The target is a DUF4440 domain-containing protein from Alphaproteobacteria: MTQSSHLATLSDLNHNYVRSVDQADVKWFDQHLAQDFMNINPDGSRLDRAGFLAQIGRGSVVKEIREHDVKIRLLGDYAVIHARTSYQKPDGTEGAGWYTDDWQLRPEGWRCVSAHVSRS

The starting design is a 94-residue minibinder: SRIERIRRLIAIADELERLLGEIEDEEDERRVAELILRVIKEVKREARKVPRSSPDREVVQDWYAQYGQYNAYADSPEEVLAVWRELARQRRRR

In silico complex, binder last:
């Protein structure tokens, strides 16, 4: 497996992560989150895997979530993804944020082990 | 106890959210949304004090999952209403 093949895979995973938040695709997350996954929401709340899946399943009240300025840092069998988000808030105004996601290559493939989200 | 207080506050937020579905007057809606916002902020303040290793963490995680959209996107009664309307709209499609 080459470095550029991993980068292509991680790029696809990053896009699908954002799509899955937007579309409440719990199945995709169930397939790609590590069993020890932890998430930090913009309000500082911390969710484990089960809590995050439940949060996703309730749906997103923001629309047109898009990732921008994506930077993937491949560090052997570990990767860190930084990106900026944009979305439309329920009141029609624009929202923005940043995230840092950590991925690890496991026997079953790349799995997200950590996510940290902020809003601006 | 703290966890009992959190559970009671969540129950209050749940009832206020249901009440919103019964209100037609816009000013009454805003007043109820203001109450929801206050209760949500109090739950968040109390939830931050629950240790990560506590068996009570499950209650806190369930609450964050349930009220996460409000916590993420609502800092005013108007924003609470916007979130609530979108969640209500989504529930009708299911």
């Amino acid at each position: 497996m080459t470095q550029s093949s991993h980068l292509a895979t991680l790029s696809d995973l990053n896009h699908n992560y954002v799509r899955s938040v937007d579309q409440a695709d719990v199945k995709w997350f169930d397939q790609h989150l590590a069993q020890d996954f932890m998430n930090i929401n913009p309000d500082g709340s911390r969710l484990d895997r089960a809590g995050f899946l439940a949060q996703i399943g309730r749906g997103s009240v923001v629309k047109e979530i898009r990732e921008h300025d994506v930077k993937i840092r491949l560090l052997g069998d570990y990767a860190v993804i930084h990106a900026r988000t944009s979305y439309q808030k329920p009141d029609g105004t624009e929202g923005a944020g940043w995230y840092t996601d950590d991925w690890q290559l496991r026997p079953e493939g790349w799995r997200c082990v950590s996510a940290h989200v902020s809003r601006s | 106890s703290r966890i009992e207080r959190i559970r009671r506050l969540i129950a209050i937020a749940d009832e206020l959210e249901r009440l919103l579905g019964e209100i037609e007057d816009e000013e009454d809606e805003r007043r109820v949304a203001e109450l929801i916002l206050r209760v949500i902020k109090e739950v968040k303040r109390e939830a931050r004090k629950v240790p990560r290793s506590s068996p009570d963490r499950e209650v806190v995680q369930d609450w964050y999952a349930q009220y996460g959209q409000y916590n993420a996107y609502a800092d005013s009664p108007e924003e609470v209403l916007a979130v609530w309307r979108e969640l209500a709209r989504q529930r009708r499609r299911r």

Structures and changes in binding alike are computed, by a model that scores predicted interfaces; none of them is measured.

## Design 1: Tyr64His

Tyr64 sits on the binder's helix 3. What happens when its large phenol ring gives way to the smaller, more polar ring of histidine?

Prediction: binding is weaker, so the starting design remains the best design so far. Tyr64 rests against the target's Ser45, whereas the model cannot settle on a position for His64. A likely reason is that the smaller ring fills this spot less well.

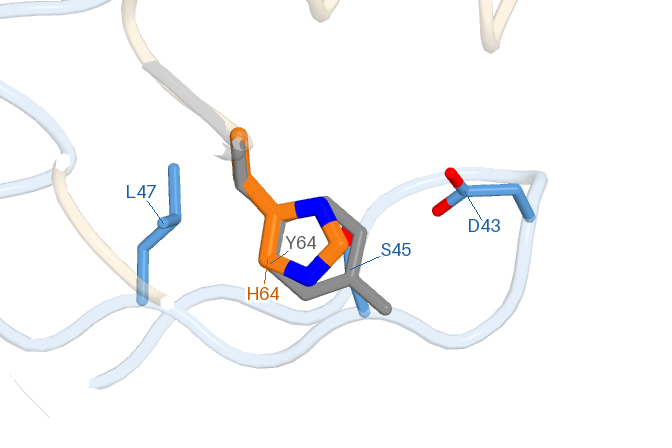
Tyr64His near the target's Asp43, Ser45 and Leu47, with the old side chain in gray, the new one in orange and the target's residues in blue. Here and below, any dashes link polar atoms that lie close in one sampled model; the text counts only contacts that most of the models share.

## Design 2: Tyr73His

Further along helix 3 is Tyr73. Does the same exchange, tyrosine for histidine, play out the same way here?

Prediction: binding is about the same, and the substitution is not carried forward. Tyr73 lies against the target's Val61, Val62 and Tyr87, and His73 touches all three as well. Presumably a flat aromatic ring of either kind can cover this patch.

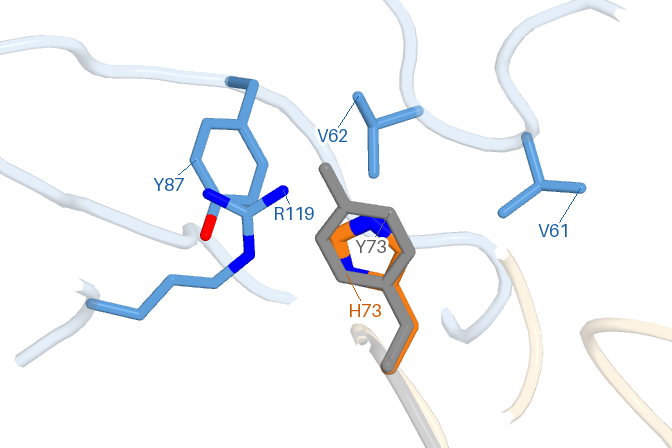
Tyr73His near the target's Val61, Val62, Tyr87 and Arg119.

## Design 3: Leu87Ala

Leu87 is on the binder's helix 4. How much is lost when most of this greasy side chain is cut away?

Prediction: the effect is close to neutral, and the best design so far keeps Leu87. The leucine packs against the target's Val61; Ala87 makes only marginal contact with it. Meanwhile the binder's Glu86 gains a salt bridge with the target's Lys63, which may offset the lost packing.

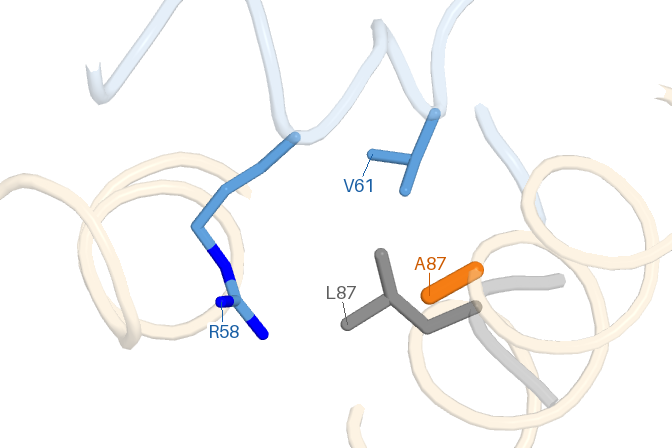
Leu87Ala near the target's Arg58 and Val61.

## Design 4: Ala82Leu + Val83Thr

Two neighbors on helix 4 change together: Ala82 becomes larger, and Val83 becomes more polar at nearly the same size. Does the pair help?

Prediction: the effect is negative, and both substitutions are dropped. Ala82 had packed on the target's Pro90 and Asp91, and Val83 on its Val61; neither replacement is placed with confidence. Leucine's bulk or threonine's polarity could be at fault, but the pair cannot say which.

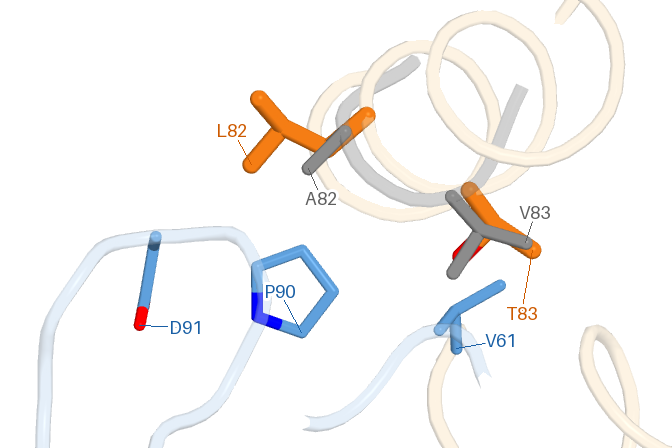
Ala82Leu and Val83Thr near the target's Val61, Pro90 and Asp91.

## Design 5: Glu86Asp

Glu86, also on helix 4, is replaced by aspartate. The charge stays and the side chain loses one carbon. Can so small a change matter?

Prediction: binding is much weaker, and Glu86 stays. In the best design so far, Glu86 packs on the target's Val61, while Asp86 has no dependable position. The shorter side chain probably reaches the target less well, though the contacts alone hardly account for so large a drop.

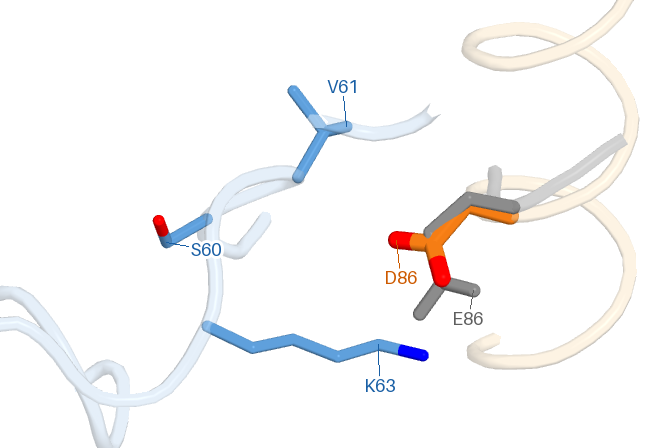
Glu86Asp near the target's Ser60, Val61 and Lys63.

## Design 6: Arg94Lys

Arg94 is the binder's last residue, in a loop. What does trading one positive side chain for another do at the chain's end?

Prediction: no real change is expected, and Arg94 is retained. Neither the arginine nor the lysine holds a lasting contact with the target, which fits the flat result.

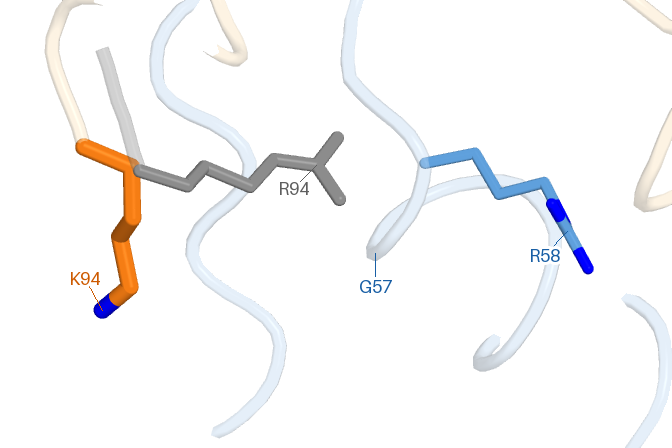
Arg94Lys near the target's Gly57 and Arg58.

## Design 7: Gln61Glu + Tyr64Arg

Back on helix 3, neutral Gln61 becomes negative and aromatic Tyr64 becomes positive. How does the interface take two new charges?

Prediction: the effect is strongly negative, and neither substitution is kept. Gln61 had packed on the target's Leu47 and hydrogen-bonded to Asp48, both to its backbone and to its side chain; Tyr64 had packed on Ser45. Both new side chains lack a confident placement. A negative Glu61 would plausibly be repelled by Asp48, but the two substitutions' shares cannot be separated.

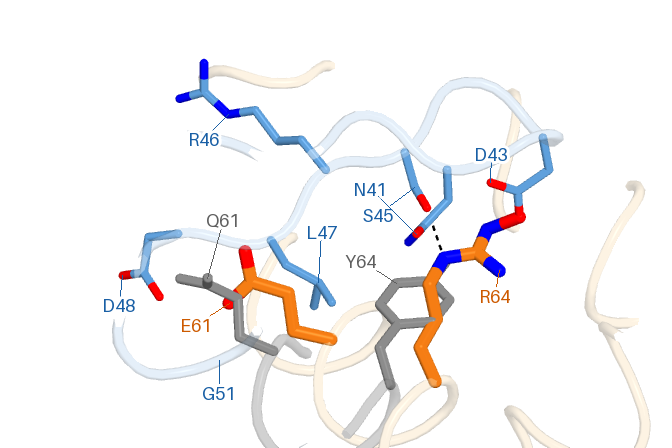
Gln61Glu and Tyr64Arg near the target's Asn41, Asp43, Ser45, Arg46, Leu47, Asp48 and Gly51.

## Design 8: Ala65Val

Ala65 is a small residue on helix 3. Is there room, and use, for the two extra carbons of valine?

Prediction: binding is much stronger, and Ala65Val becomes part of the best design so far. The alanine touched the target's Ala54 and Gln55; Val65 keeps Ala54, gives up Gln55, and adds Gly51 and Arg58. The gain probably comes from the larger nonpolar surface.

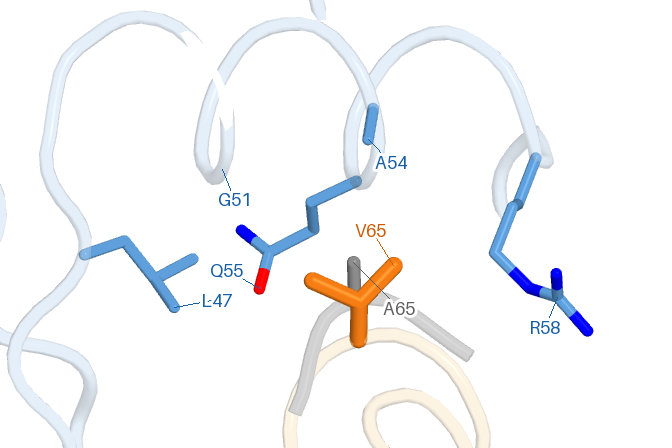
Ala65Val near the target's Leu47, Gly51, Ala54, Gln55 and Arg58.

## Design 9: Tyr73Phe

With Val65 in place, Tyr73 is changed again, this time losing only its hydroxyl. Was that group doing anything?

Prediction: binding barely shifts, so tyrosine stays. Phe73 keeps the contacts with the target's Val61, Val62 and Tyr87 and adds one with Arg119. The hydroxyl seems to contribute little, as the ring covers the same surface without it.

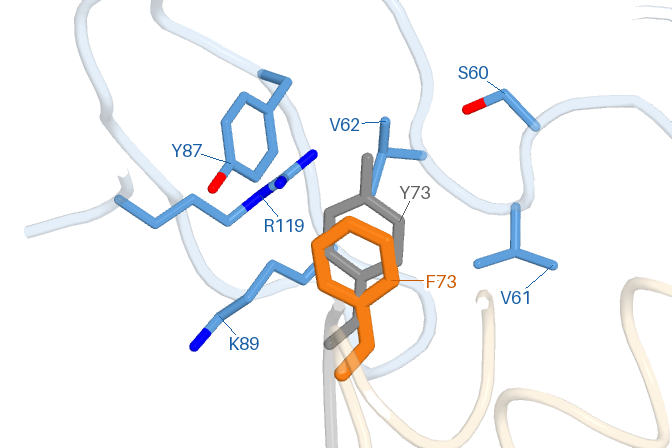
Tyr73Phe near the target's Ser60, Val61, Val62, Tyr87, Lys89 and Arg119.

## Design 10: Gln61Asn + Val83Leu

Gln61 keeps its amide but loses a carbon, while Val83 on helix 4 gains one. Do two modest changes of size cancel out?

Prediction: they do not; binding is far weaker, and both are set aside. Gln61 now packs on the target's Leu47 and Gly51 and hydrogen-bonds to Asp48's backbone and side chain, while Val83 packs on Val61. The model is unsure where either new side chain goes. Asn61 may be too short to keep those contacts, but Val83Leu could share the blame.

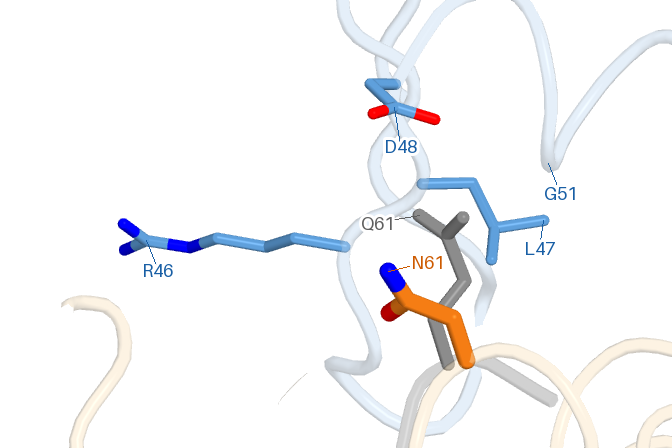
Gln61Asn near the target's Arg46, Leu47, Asp48 and Gly51.

## Design 11: Gln61Val + Glu86Asp

Here Gln61 loses its polar amide altogether, and Glu86 is shortened to aspartate once more. What should the pair do?

Prediction: a large loss of binding, and the best design so far is unchanged. Neither Val61 nor Asp86 of the binder finds a confident position. Valine cannot form the side-chain hydrogen bonds that Gln61 makes with the target's Asp48, which probably hurts. Yet Glu86Asp alone was already strongly negative, so the share due to Gln61Val stays unclear.

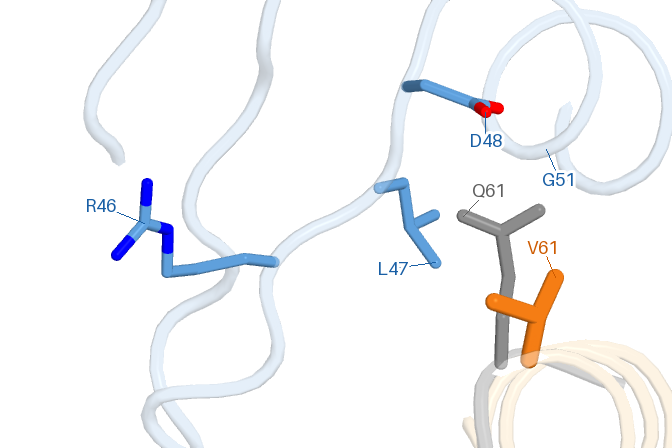
Gln61Val, laid onto the earlier design's pose, near the target's Arg46, Leu47, Asp48 and Gly51.

## Design 12: Arg38Glu + Ala72Gln

Arg38 on helix 2 switches from positive to negative, and small Ala72 on helix 3 becomes a longer, polar glutamine. Does either end of the binder benefit?

Prediction: the pair is strongly positive, and both substitutions join Val65 in the best design so far. Position 38 has no lasting target contact before or after. At 72, a hydrogen bond from the binder's backbone to the target's Arg119 is replaced by packing on Asn41, Pro42 and Asp43 and a hydrogen bond to Gln55. Glu86 also gains a salt bridge with Lys63. The new reach of Gln72 is the likelier source of the gain, but nothing isolates it from Arg38Glu.

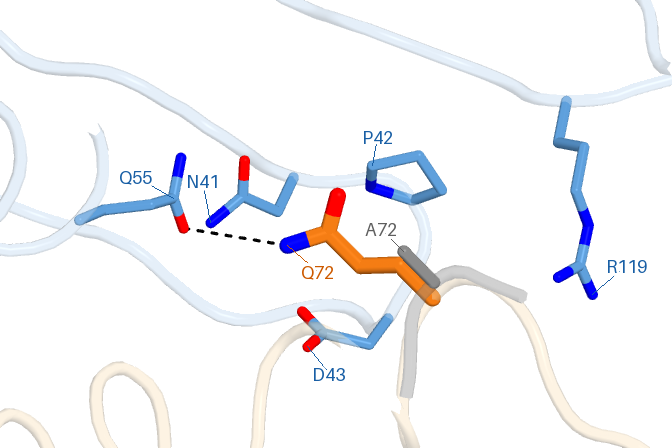
Ala72Gln near the target's Asn41, Pro42, Asp43, Gln55 and Arg119.

## Design 13: Tyr73Ile + Arg89Gln

Tyr73 loses its ring entirely, and Arg89 on helix 4 loses its charge. Will the interface notice?

Prediction: binding stays about level, and neither substitution is adopted. Ile73 packs only on the target's Val62, though the binder's backbone there now hydrogen-bonds to Arg119. Gln89 no longer places a positive charge near Lys63. That relief may balance the thinner packing at 73, but the pair cannot prove it.

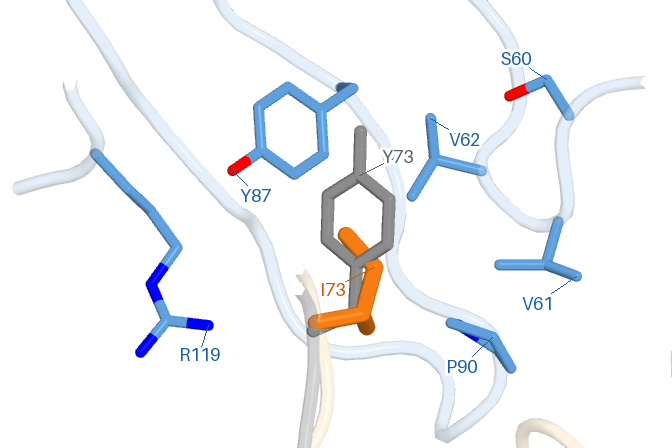
Tyr73Ile near the target's Ser60, Val61, Val62, Tyr87, Pro90 and Arg119.

## Design 14: Asn71Lys

Asn71 on helix 3 lies close to the target's negative Asp43. Would a positive lysine be an improvement?

Prediction: quite the reverse, with binding much weaker, so Asn71 stays. Lys71 does form a salt bridge with Asp43 and still packs on it. Around it, however, Tyr64 and Gln72 lose their packing on Asp43, and Val65 loses Leu47. Perhaps the longer side chain crowds its neighbors, costing more than the new charge pair returns.

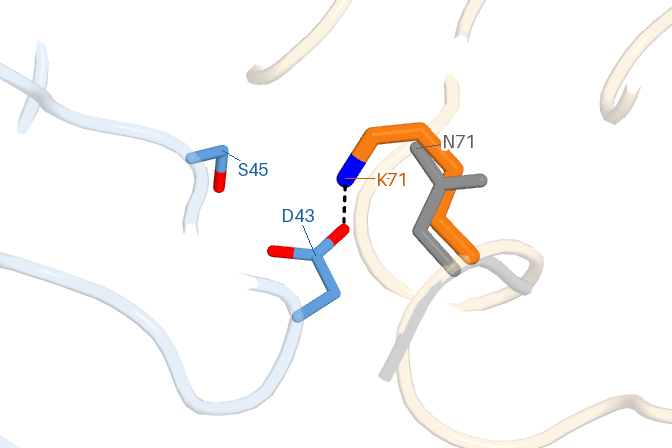
Asn71Lys near the target's Asp43 and Ser45.

## Design 15: Val65Ala + Tyr70Phe

Val65 goes back to alanine, and nearby Tyr70 loses its hydroxyl. What does the reversal reveal?

Prediction: binding is far weaker, and both are rejected. Val65 had packed on the target's Leu47, Gly51, Ala54 and Arg58; Ala65 touches only Ala54 and Gln55, with a hydrogen bond from its backbone to Arg58. Position 70 has no steady target contact either way. Lost nonpolar surface at 65 is the probable cause, in keeping with the gain when valine was introduced alone.

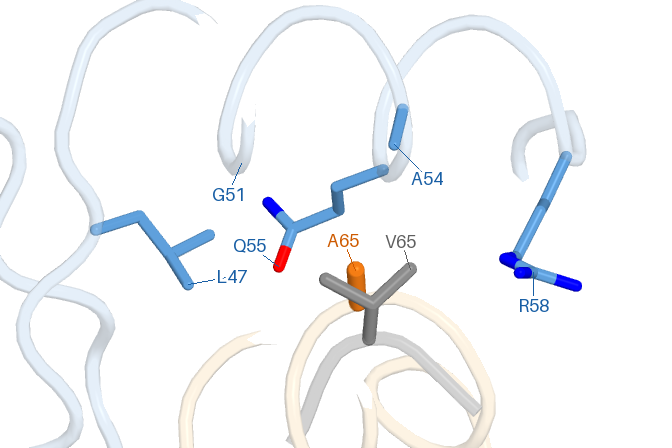
Val65Ala near the target's Leu47, Gly51, Ala54, Gln55 and Arg58.

## Design 16: Asn71His

Asn71 is tried once more, now with a ring in place of the small amide. Does histidine suit the spot?

Prediction: the effect is negative, and asparagine is kept. His71 still packs on the target's Asp43, but Val65 loses Leu47 and Gln72 loses Asp43. As with lysine, the bulkier side chain may disturb its neighbors.

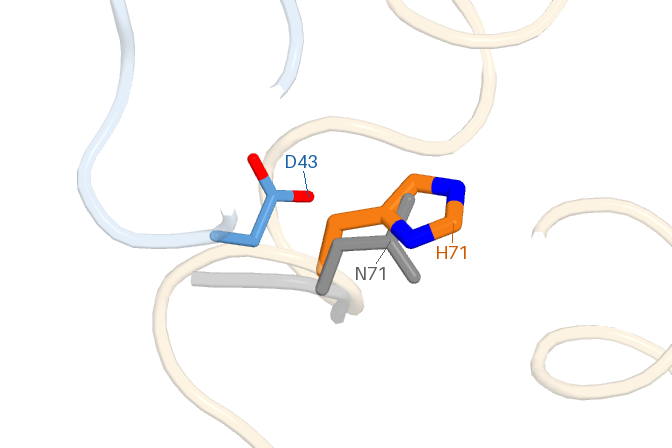
Asn71His near the target's Asp43.

## Design 17: Gln90Leu

Gln90 on helix 4 swaps its polar amide for a greasy side chain. Is that a good bargain?

Prediction: it is roughly an even one, and Gln90 remains. The glutamine's hydrogen bond to the backbone of the target's Ser60 disappears, while Leu90 packs on Gly59, Ser60 and Val61. Elsewhere, Val65 loses Leu47 and Arg58. New packing probably offsets the lost contacts.

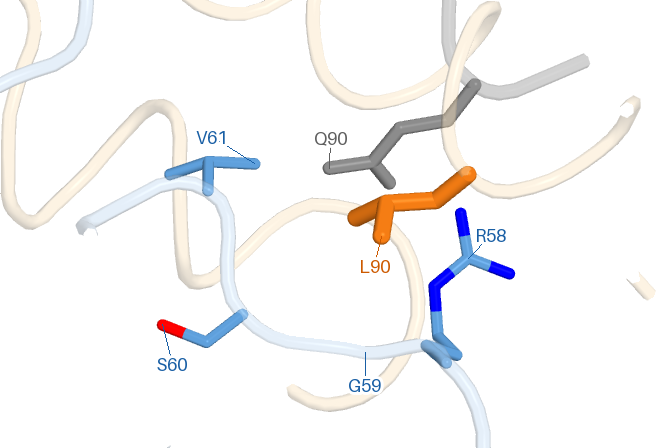
Gln90Leu near the target's Arg58, Gly59, Ser60 and Val61.

## The overall best design

The overall best design carries Ala65Val, Arg38Glu and Ala72Gln, and its predicted binding is far stronger than that of the starting design: SRIERIRRLIAIADELERLLGEIEDEEDERRVAELILEVIKEVKREARKVPRSSPDREVVQDWYVQYGQYNQYADSPEEVLAVWRELARQRRRR

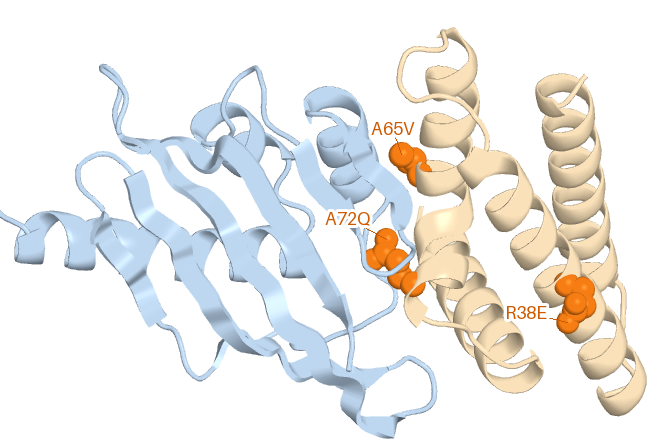
The whole final complex, with the target in pale blue, the binder in pale orange and the side chains that differ from the start, at 38, 65 and 72, as orange spheres.

## What does this target want from a binder?

The predictions favor a helix 3 that fits closely. Position 65 wants a compact nonpolar side chain larger than alanine: valine gains when introduced alone, and reverting it, alongside Tyr70Phe, coincides with a large loss. Position 64 favors tyrosine over histidine; arginine also fares badly, though only in a pair. Position 61 appears to want glutamine, which reaches both Leu47 and Asp48 of the target, but every replacement there came with a second substitution. Position 71 favors small, neutral asparagine, and Lys71 shows that a new salt bridge need not pay for disturbed neighbors. Glutamine at 72 looks useful, with its credit still shared with Arg38Glu.

On helix 4, position 86 favors glutamate, and shortening it to aspartate is best avoided. Ala82 and Val83 are safest left alone, although they were changed only in pairs.

Other positions are more forgiving. Position 73 accepts histidine or phenylalanine, and isoleucine when paired with Arg89Gln. Leu87Ala and Gln90Leu also change little, as does Arg94Lys, out of the target's reach. Overall, the predictions favor filling the nonpolar surface near Gly51 and Ala54, keeping the polar contacts with Asp48, and avoiding bulk beside Asp43.